# Fitting a helical minibinder to a Bacteroidota TIGR02594 family protein

A tryptophan sits among the strands of the binding site on this TIGR02594 family protein from Bacteroidota, offering its broad indole ring as a packing surface. The binder facing it is a helical minibinder of 87 residues.

Target sequence: MNRAIEIGLSQIGIKEIRGRKDNPEVIKYFTEIGFDGGKFKDETAWCSAFVNWCCKKAGLEISGKLTARSWLKMGESVHSAPRLGDIVVLWREDIESWKGHVGFFVRKDKNWIWILGGNQNNEVKIKAYPQSRLLDFRRL

Starting binder: SEQRADAEAATDRSVAAAAKIYRGMNPSQLRAEIERLEREYQKALAKFKKAKSPEKPRKYFNEMIRLFMKIRIARLLLKEKLRRLAQ

Computed backbone of the complex, before any changes:
Amino acid sequence: MNRAIEIGLSQIGIKEIRGRKDNPEVIKYFTEIGFDGGKFKDETAWCSAFVNWCCKKAGLEISGKLTARSWLKMGESVHSAPRLGDIVVLWREDIESWKGHVGFFVRKDKNWIWILGGNQNNEVKIKAYPQSRLLDFRRL
Amino acid sequence: SEQRADAEAATDRSVAAAAKIYRGMNPSQLRAEIERLEREYQKALAKFKKAKSPEKPRKYFNEMIRLFMKIRIARLLLKEKLRRLAQ
């Protein structure tokens, strides 16, 4: 099991306080990678901030960006053979949008990809997503 | 790796067996089972967080995944059964 996903799993249960952005545990994902925690964007920023934070704590390179799709240029594509802890990038709304989601690969079957990520129902947790939302799997 | 593939296969078998049992449960039984599984998940998570060995985290991680998958199936079955009752 790679170090980044182990760090991410230790964070399961950390969540936003409803209607607020003041949970220090969520804010740390921004500030510890060099961003102002009071100005993060809820949509895609939190999931990418979480992945950046885990990778930084693991001593891996980071995208340094709050957009989920910034991860499409990181590491190498492993689209045919993802492993536990590889980075998963999903599209959101449509394939050509700037919007996305990013997390750590857990497992997959023919229909589903299980991802450890931040901002999954406003929380760090494991969640299943349809295979059809996949953009790529990346290995740092 | 071969160890990871074996663990996934064992998980799949355990989840399939649980799903067969859950399909026979009523909503009250499913709610009780979900609560039990959630408590076991929190125990496995706590052990994962405390573990200091690379081998220990993998053991507790596999338990967490098995429990998560069972919880997901039980919740889906509960939702379906409640939907049918509302018709």

That tryptophan is W114. At the start, binder helix 3 lies across the site, with F68 against target W114 and I126, R72 against A128, M69 against R107, I65 against V106, and F61 in a hydrophobic patch formed by M1, L9, L84 and V106. Binder helix 2 brings L45, F48 and K49 to the target's N-terminal region, while D12 on helix 1 forms a salt bridge with target R107.

Every structure, gain, loss and tie described here is computed, not measured. Each mutant is built from, and compared with, the best design so far, called the incumbent.

## R58L and R72V

With R58L and R72V, both on helix 3, the mutant ranks far lower than the starting design. Binder R58 only grazes target M1 beforehand, while R72 rests on A128. The mutant cannot be placed reliably on the target. Valine may be too short to replace arginine at 72, but the effects of the two mutations cannot be separated.

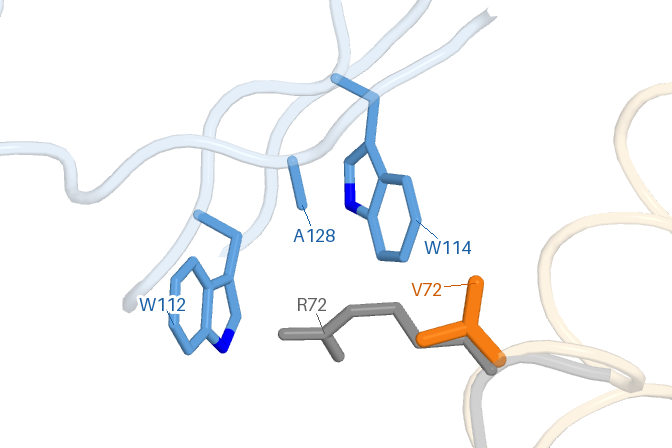
R72V beside target W112, W114 and A128, with the old side chain in gray, the new one in orange and target residues in blue. Here and below, any dashes link polar atoms that lie close in one sampled model; the text counts only contacts that most of the models share.

## R4E and F61Y

The pair R4E and F61Y is predicted to impair binding severely. In the incumbent, R4 on helix 1 lies against target R83, and F61 occupies the hydrophobic patch. No dependable model of the new complex emerges. Burying a tyrosine hydroxyl among nonpolar groups could be costly, though the charge reversal may also contribute.

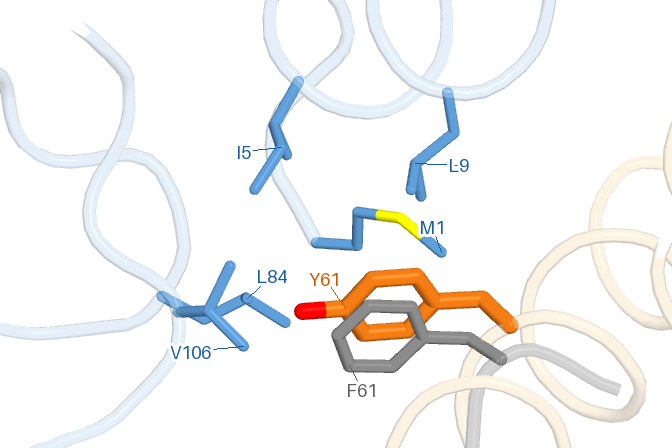
F61Y among target M1, I5, L9, L84 and V106.

## A5K and F48Y

Combining A5K with F48Y is predicted to be very harmful. Binder A5 has no lasting contact with the target, whereas F48 lies against M1, E6 and L9. That makes the added hydroxyl the likelier cause, although the mutant's placement is too uncertain to confirm it.

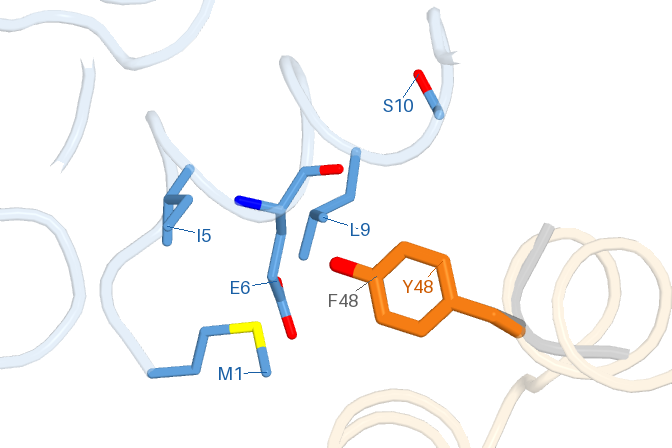
F48Y overlaid on the incumbent's pose, near target M1, I5, E6, L9 and S10.

## Y41Q and F61V

The mutant carrying Y41Q and F61V ranks lower. Y41, on binder helix 2, only brushes target I12 and I126, while F61 is well embedded in the interface. A small valine probably leaves part of the phenylalanine's patch uncovered, but there is no trustworthy bound structure to check.

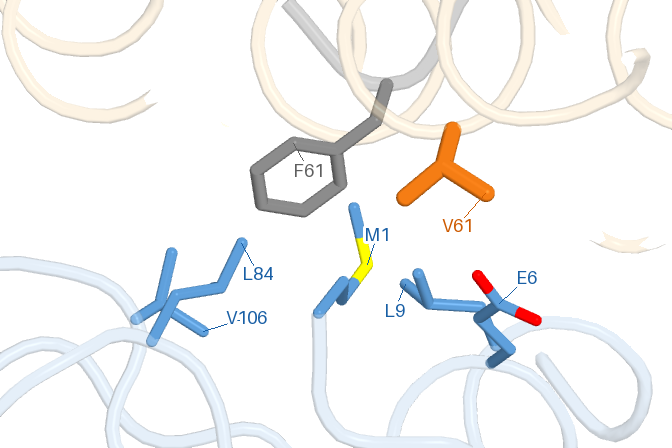
F61V with target M1, E6, L9, L84 and V106.

## F68L and L76Q

Together, F68L and L76Q are predicted to stabilize the complex greatly, and this mutant becomes the incumbent. Binder L68 meets target W114 and I126 just as phenylalanine does. Position 76, farther along helix 3, makes no consistent contact before or after. Leucine may fit beside the indole more comfortably than a rigid ring, but the unchanged partners do not explain the gain, and neither mutation can take the credit alone.

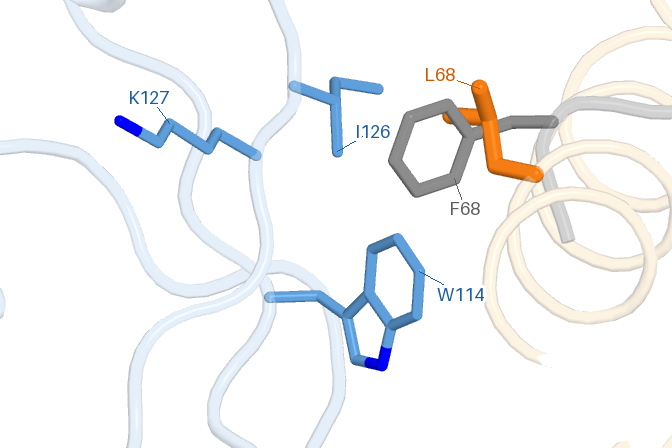
F68L next to target W114, I126 and K127.

## D12A

On its own, D12A is predicted to destabilize the complex sharply. Alanine removes the carboxylate that pairs helix 1 with target R107, and the binder no longer finds a well-defined position. Since nothing else changes, the salt bridge appears to be an important anchor.

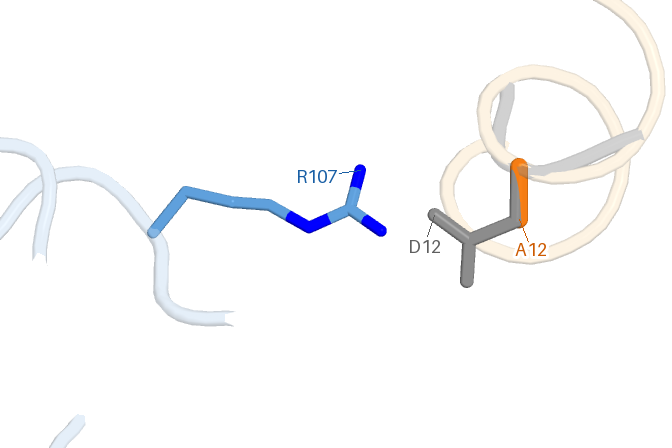
D12A superimposed on the incumbent's pose, with target R107.

## E8Q

E8Q is predicted to be harmless, ranking about level with the incumbent, which keeps E8. This helix 1 glutamate lies against target R107, and glutamine touches it only lightly. Unlike binder D12, E8 forms no salt bridge with the arginine, which may be why its charge is dispensable.

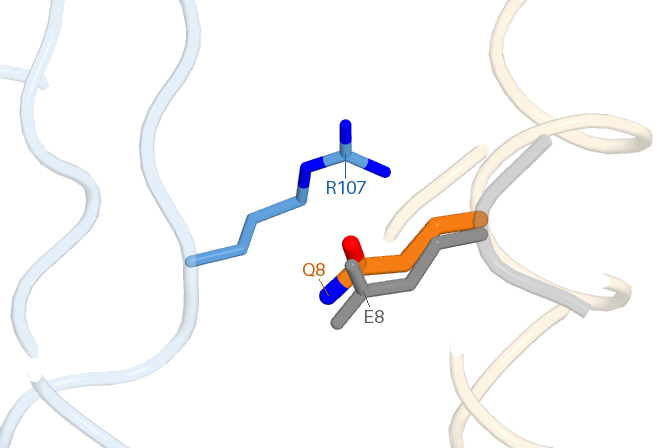
E8Q alongside target R107.

## L68M

The single mutation L68M ranks far lower. Where leucine sits against both target W114 and I126, methionine loses the tryptophan and scarcely reaches the isoleucine, and the binder shifts. Hydrophobicity alone seems insufficient here: the compact, branched leucine probably fits in a way that a flexible, unbranched chain does not.

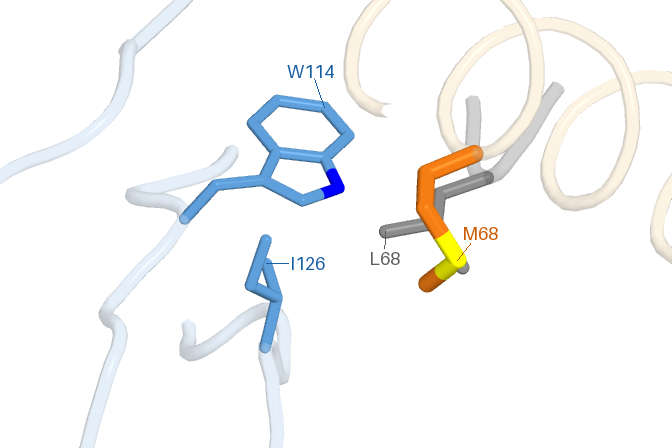
L68M with target W114 and I126.

## F61I and M69I

Introducing F61I and M69I is predicted to impair binding greatly. Binder F61 spans target M1, L9 and L84, but isoleucine retains only L9. Position 69 contacts target R107 and W114 with either side chain. The lost coverage points to position 61, though a cost from β-branched isoleucine in the helix at 69 remains possible.

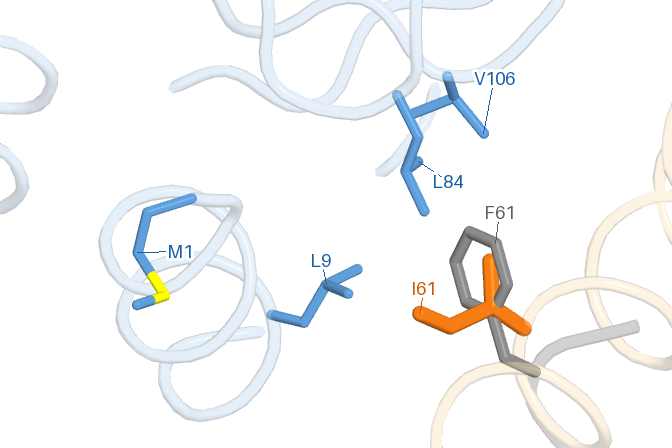
F61I facing target M1, L9, L84 and V106.

## L45S and F61R

A large drop in rank follows L45S and F61R. In the incumbent, L45 covers target I12 and F61 covers M1, L9 and L84; the mutant has no convincing bound arrangement. Both mutations put polar groups against nonpolar surface, so either could be responsible.

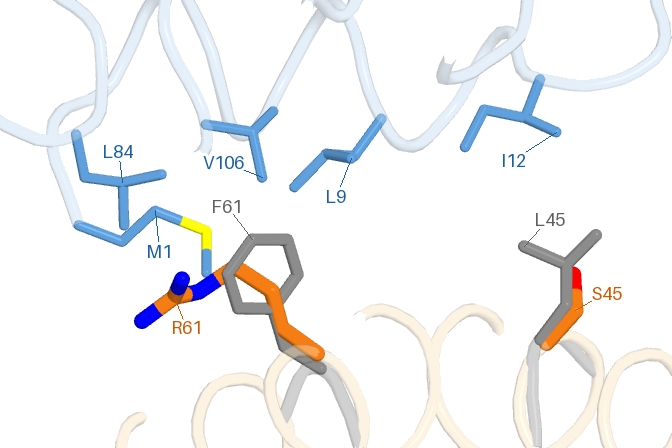
F61R and L45S laid onto the incumbent's pose, with target M1, L9, I12, L84 and V106.

## I65L

I65L leaves the ranking essentially unchanged and is not carried forward. Binder I65 rests on target V106, and leucine extends to R107 and W114 as well. Either aliphatic isomer seems acceptable here, and touching more residues does not necessarily make a better design.

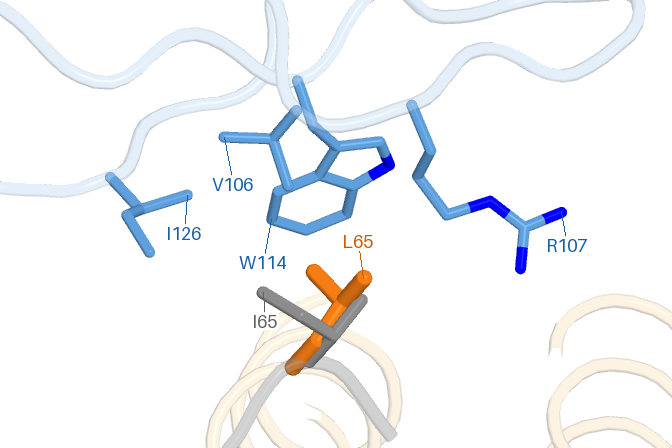
I65L near target V106, R107, W114 and I126.

## Y41V and I65R

Y41V with I65R is predicted to be strongly harmful. The binder adopts a different pose, in which residue 65 leaves target V106 for S10, and residue 41 trades a faint contact with I12 for one with L84. A long, charged arginine plausibly cannot be accommodated against V106, although Y41V may share the blame.

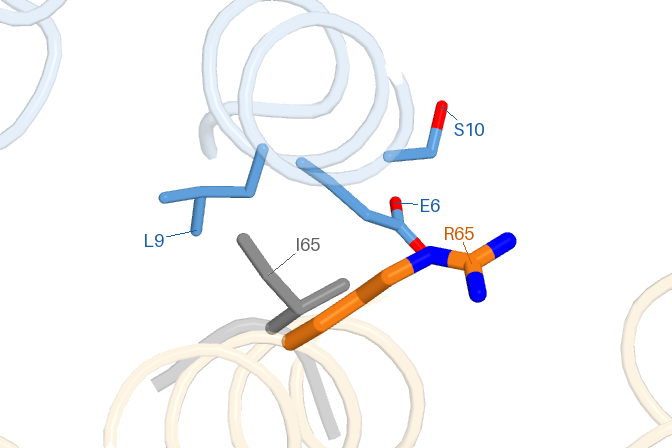
I65R with target E6, L9 and S10, the old binder overlaid on the new pose.

## M69K and R72L

The M69K and R72L mutant ranks far below the incumbent. Beforehand, M69 contacts target R107 and W114, and R72 lies along W112, W114 and A128. Afterward, the binder's position is unresolved. Lysine may be repelled by R107, and leucine may be a poor substitute for arginine's flat, polar tip beside the tryptophans.

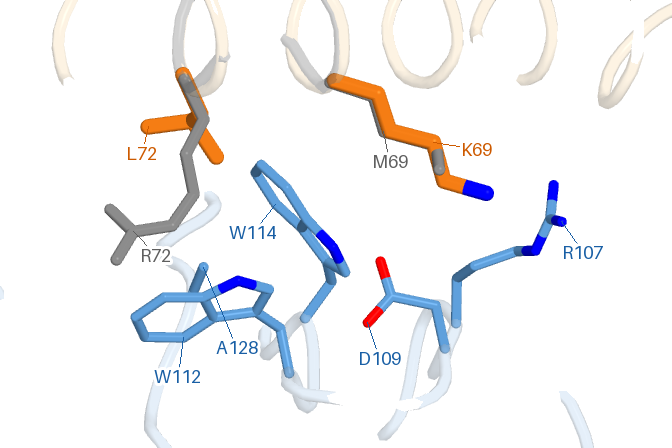
R72L and M69K placed on the incumbent's pose, with target R107, D109, W112, W114 and A128.

## R72H

R72H is predicted to improve binding and joins F68L and L76Q in the new incumbent. Histidine preserves the packing against target W112, W114 and A128 and adds a hydrogen bond to W112. Its small imidazole ring is both aromatic and polar, a combination that likely suits this pair of indoles.

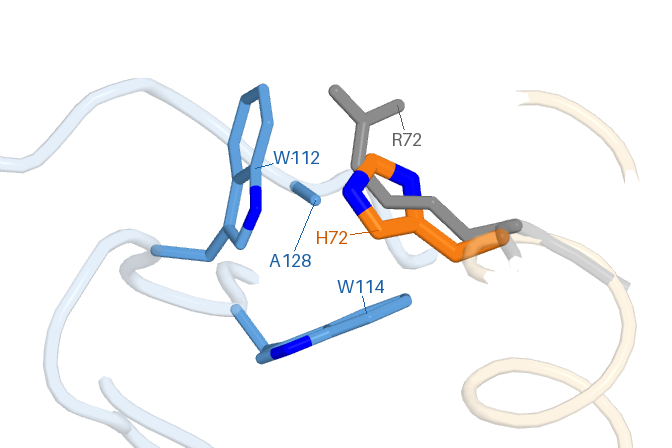
R72H beside target W112, W114 and A128.

## M69L

M69L is predicted to destabilize the complex. Methionine in this incumbent contacts target W114, and leucine reaches R107 too. Elsewhere, however, packing is lost between binder E8 and target R107, binder K49 and target I12, and binder H72 and target A128. The branched side chain may gain its local contact by disturbing the wider fit.

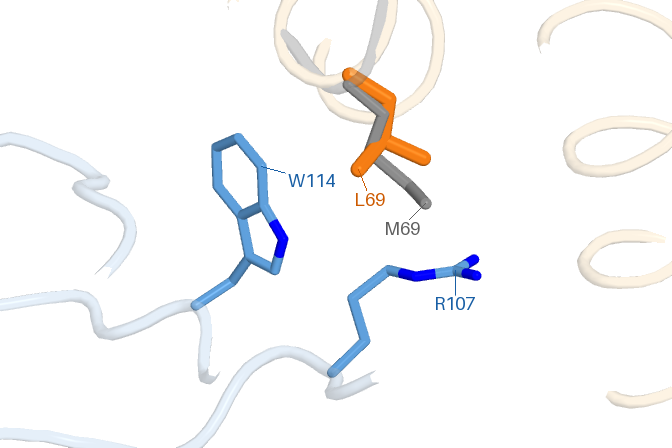
M69L with target R107 and W114.

## I65D and H72L

Pairing I65D with H72L is predicted to be highly harmful. The incumbent's I65 covers target V106, and its H72 packs against the tryptophans and hydrogen-bonds to W112. The mutant yields no credible docking geometry. Aspartate would bring a charge against valine, and a leucine side chain cannot make the hydrogen bond, so both may contribute.

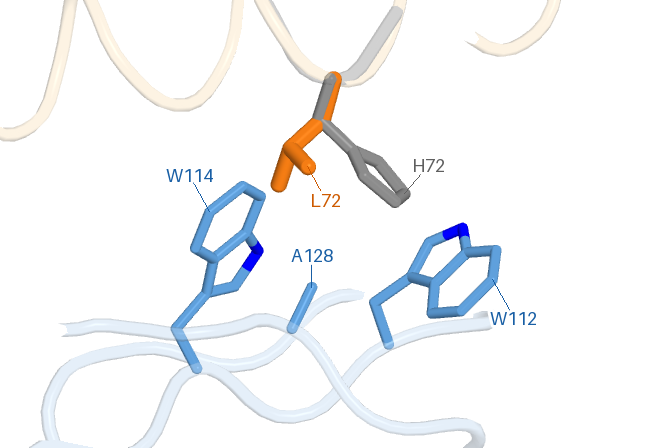
H72L mapped onto the incumbent's pose, with target W112, W114 and A128.

## D6R and P57K

With D6R and P57K the mutant ranks higher, and both mutations are kept. Binder position 6 has no persistent target contact in either form. P57 has none either, but K57 just reaches target E6. Meanwhile, binder I65 gains contact with target R107, and K49 stops packing against target I12. These small changes do not clearly explain the result. Replacing proline may steady helix 3, or the added positive charge may complement E6.

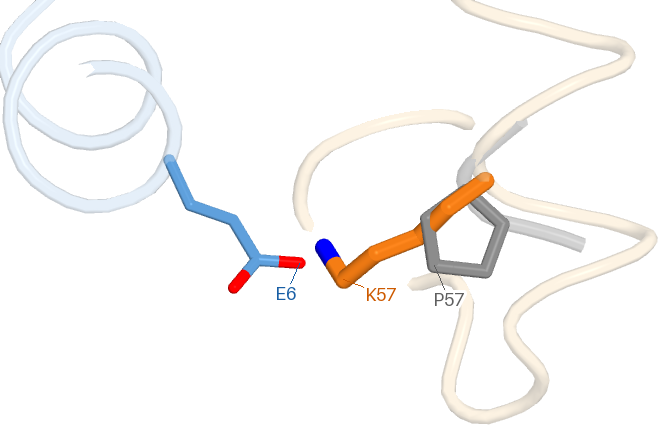
P57K near target E6.

## The best design

The best design overall carries D6R, P57K, F68L, R72H and L76Q. It ranks far higher than the start, and its interface is modelled with confidence.

Final binder: SEQRARAEAATDRSVAAAAKIYRGMNPSQLRAEIERLEREYQKALAKFKKAKSPEKKRKYFNEMIRLLMKIHIARQLLKEKLRRLAQ

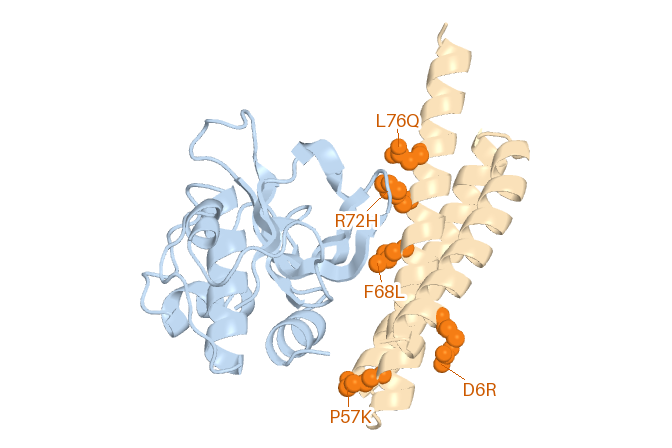
The whole final complex, with the target in pale blue, the binder in pale orange and side chains that differ from the start as orange spheres.

## What this target wants from a binder

The predictions favor an interface carried by binder helix 3, with closely fitted hydrophobic side chains. Phenylalanine at 61 covers target M1, L9 and L84, and isoleucine or leucine at 65 covers V106. Around target W114, the preference is for leucine at 68 and methionine at 69, and neither stands in well for the other. Histidine is favored at 72, packed against W112, W114 and A128, although its hydrogen bond does not appear in the final model. In that model, binder Q76 also rests on W112.

The other helices support this core. On helix 1, the predictions favor aspartate at 12 for its salt bridge to target R107, while position 8 tolerates a neutral glutamine. On helix 2, L45 and F48 supply nonpolar surface to target I12 and L9, and K49 hydrogen-bonds to the I12 backbone. R6 and K57 are predicted to be helpful as a pair, despite making little direct contact.

The clearest things to avoid, each tested alone, are removing the D12 carboxylate, placing methionine at 68 and placing leucine at 69. Paired mutations argue, less decisively, against tyrosine at 48, serine at 45, smaller or more polar residues at 61, charges at 65, lysine at 69 and aliphatic residues at 72.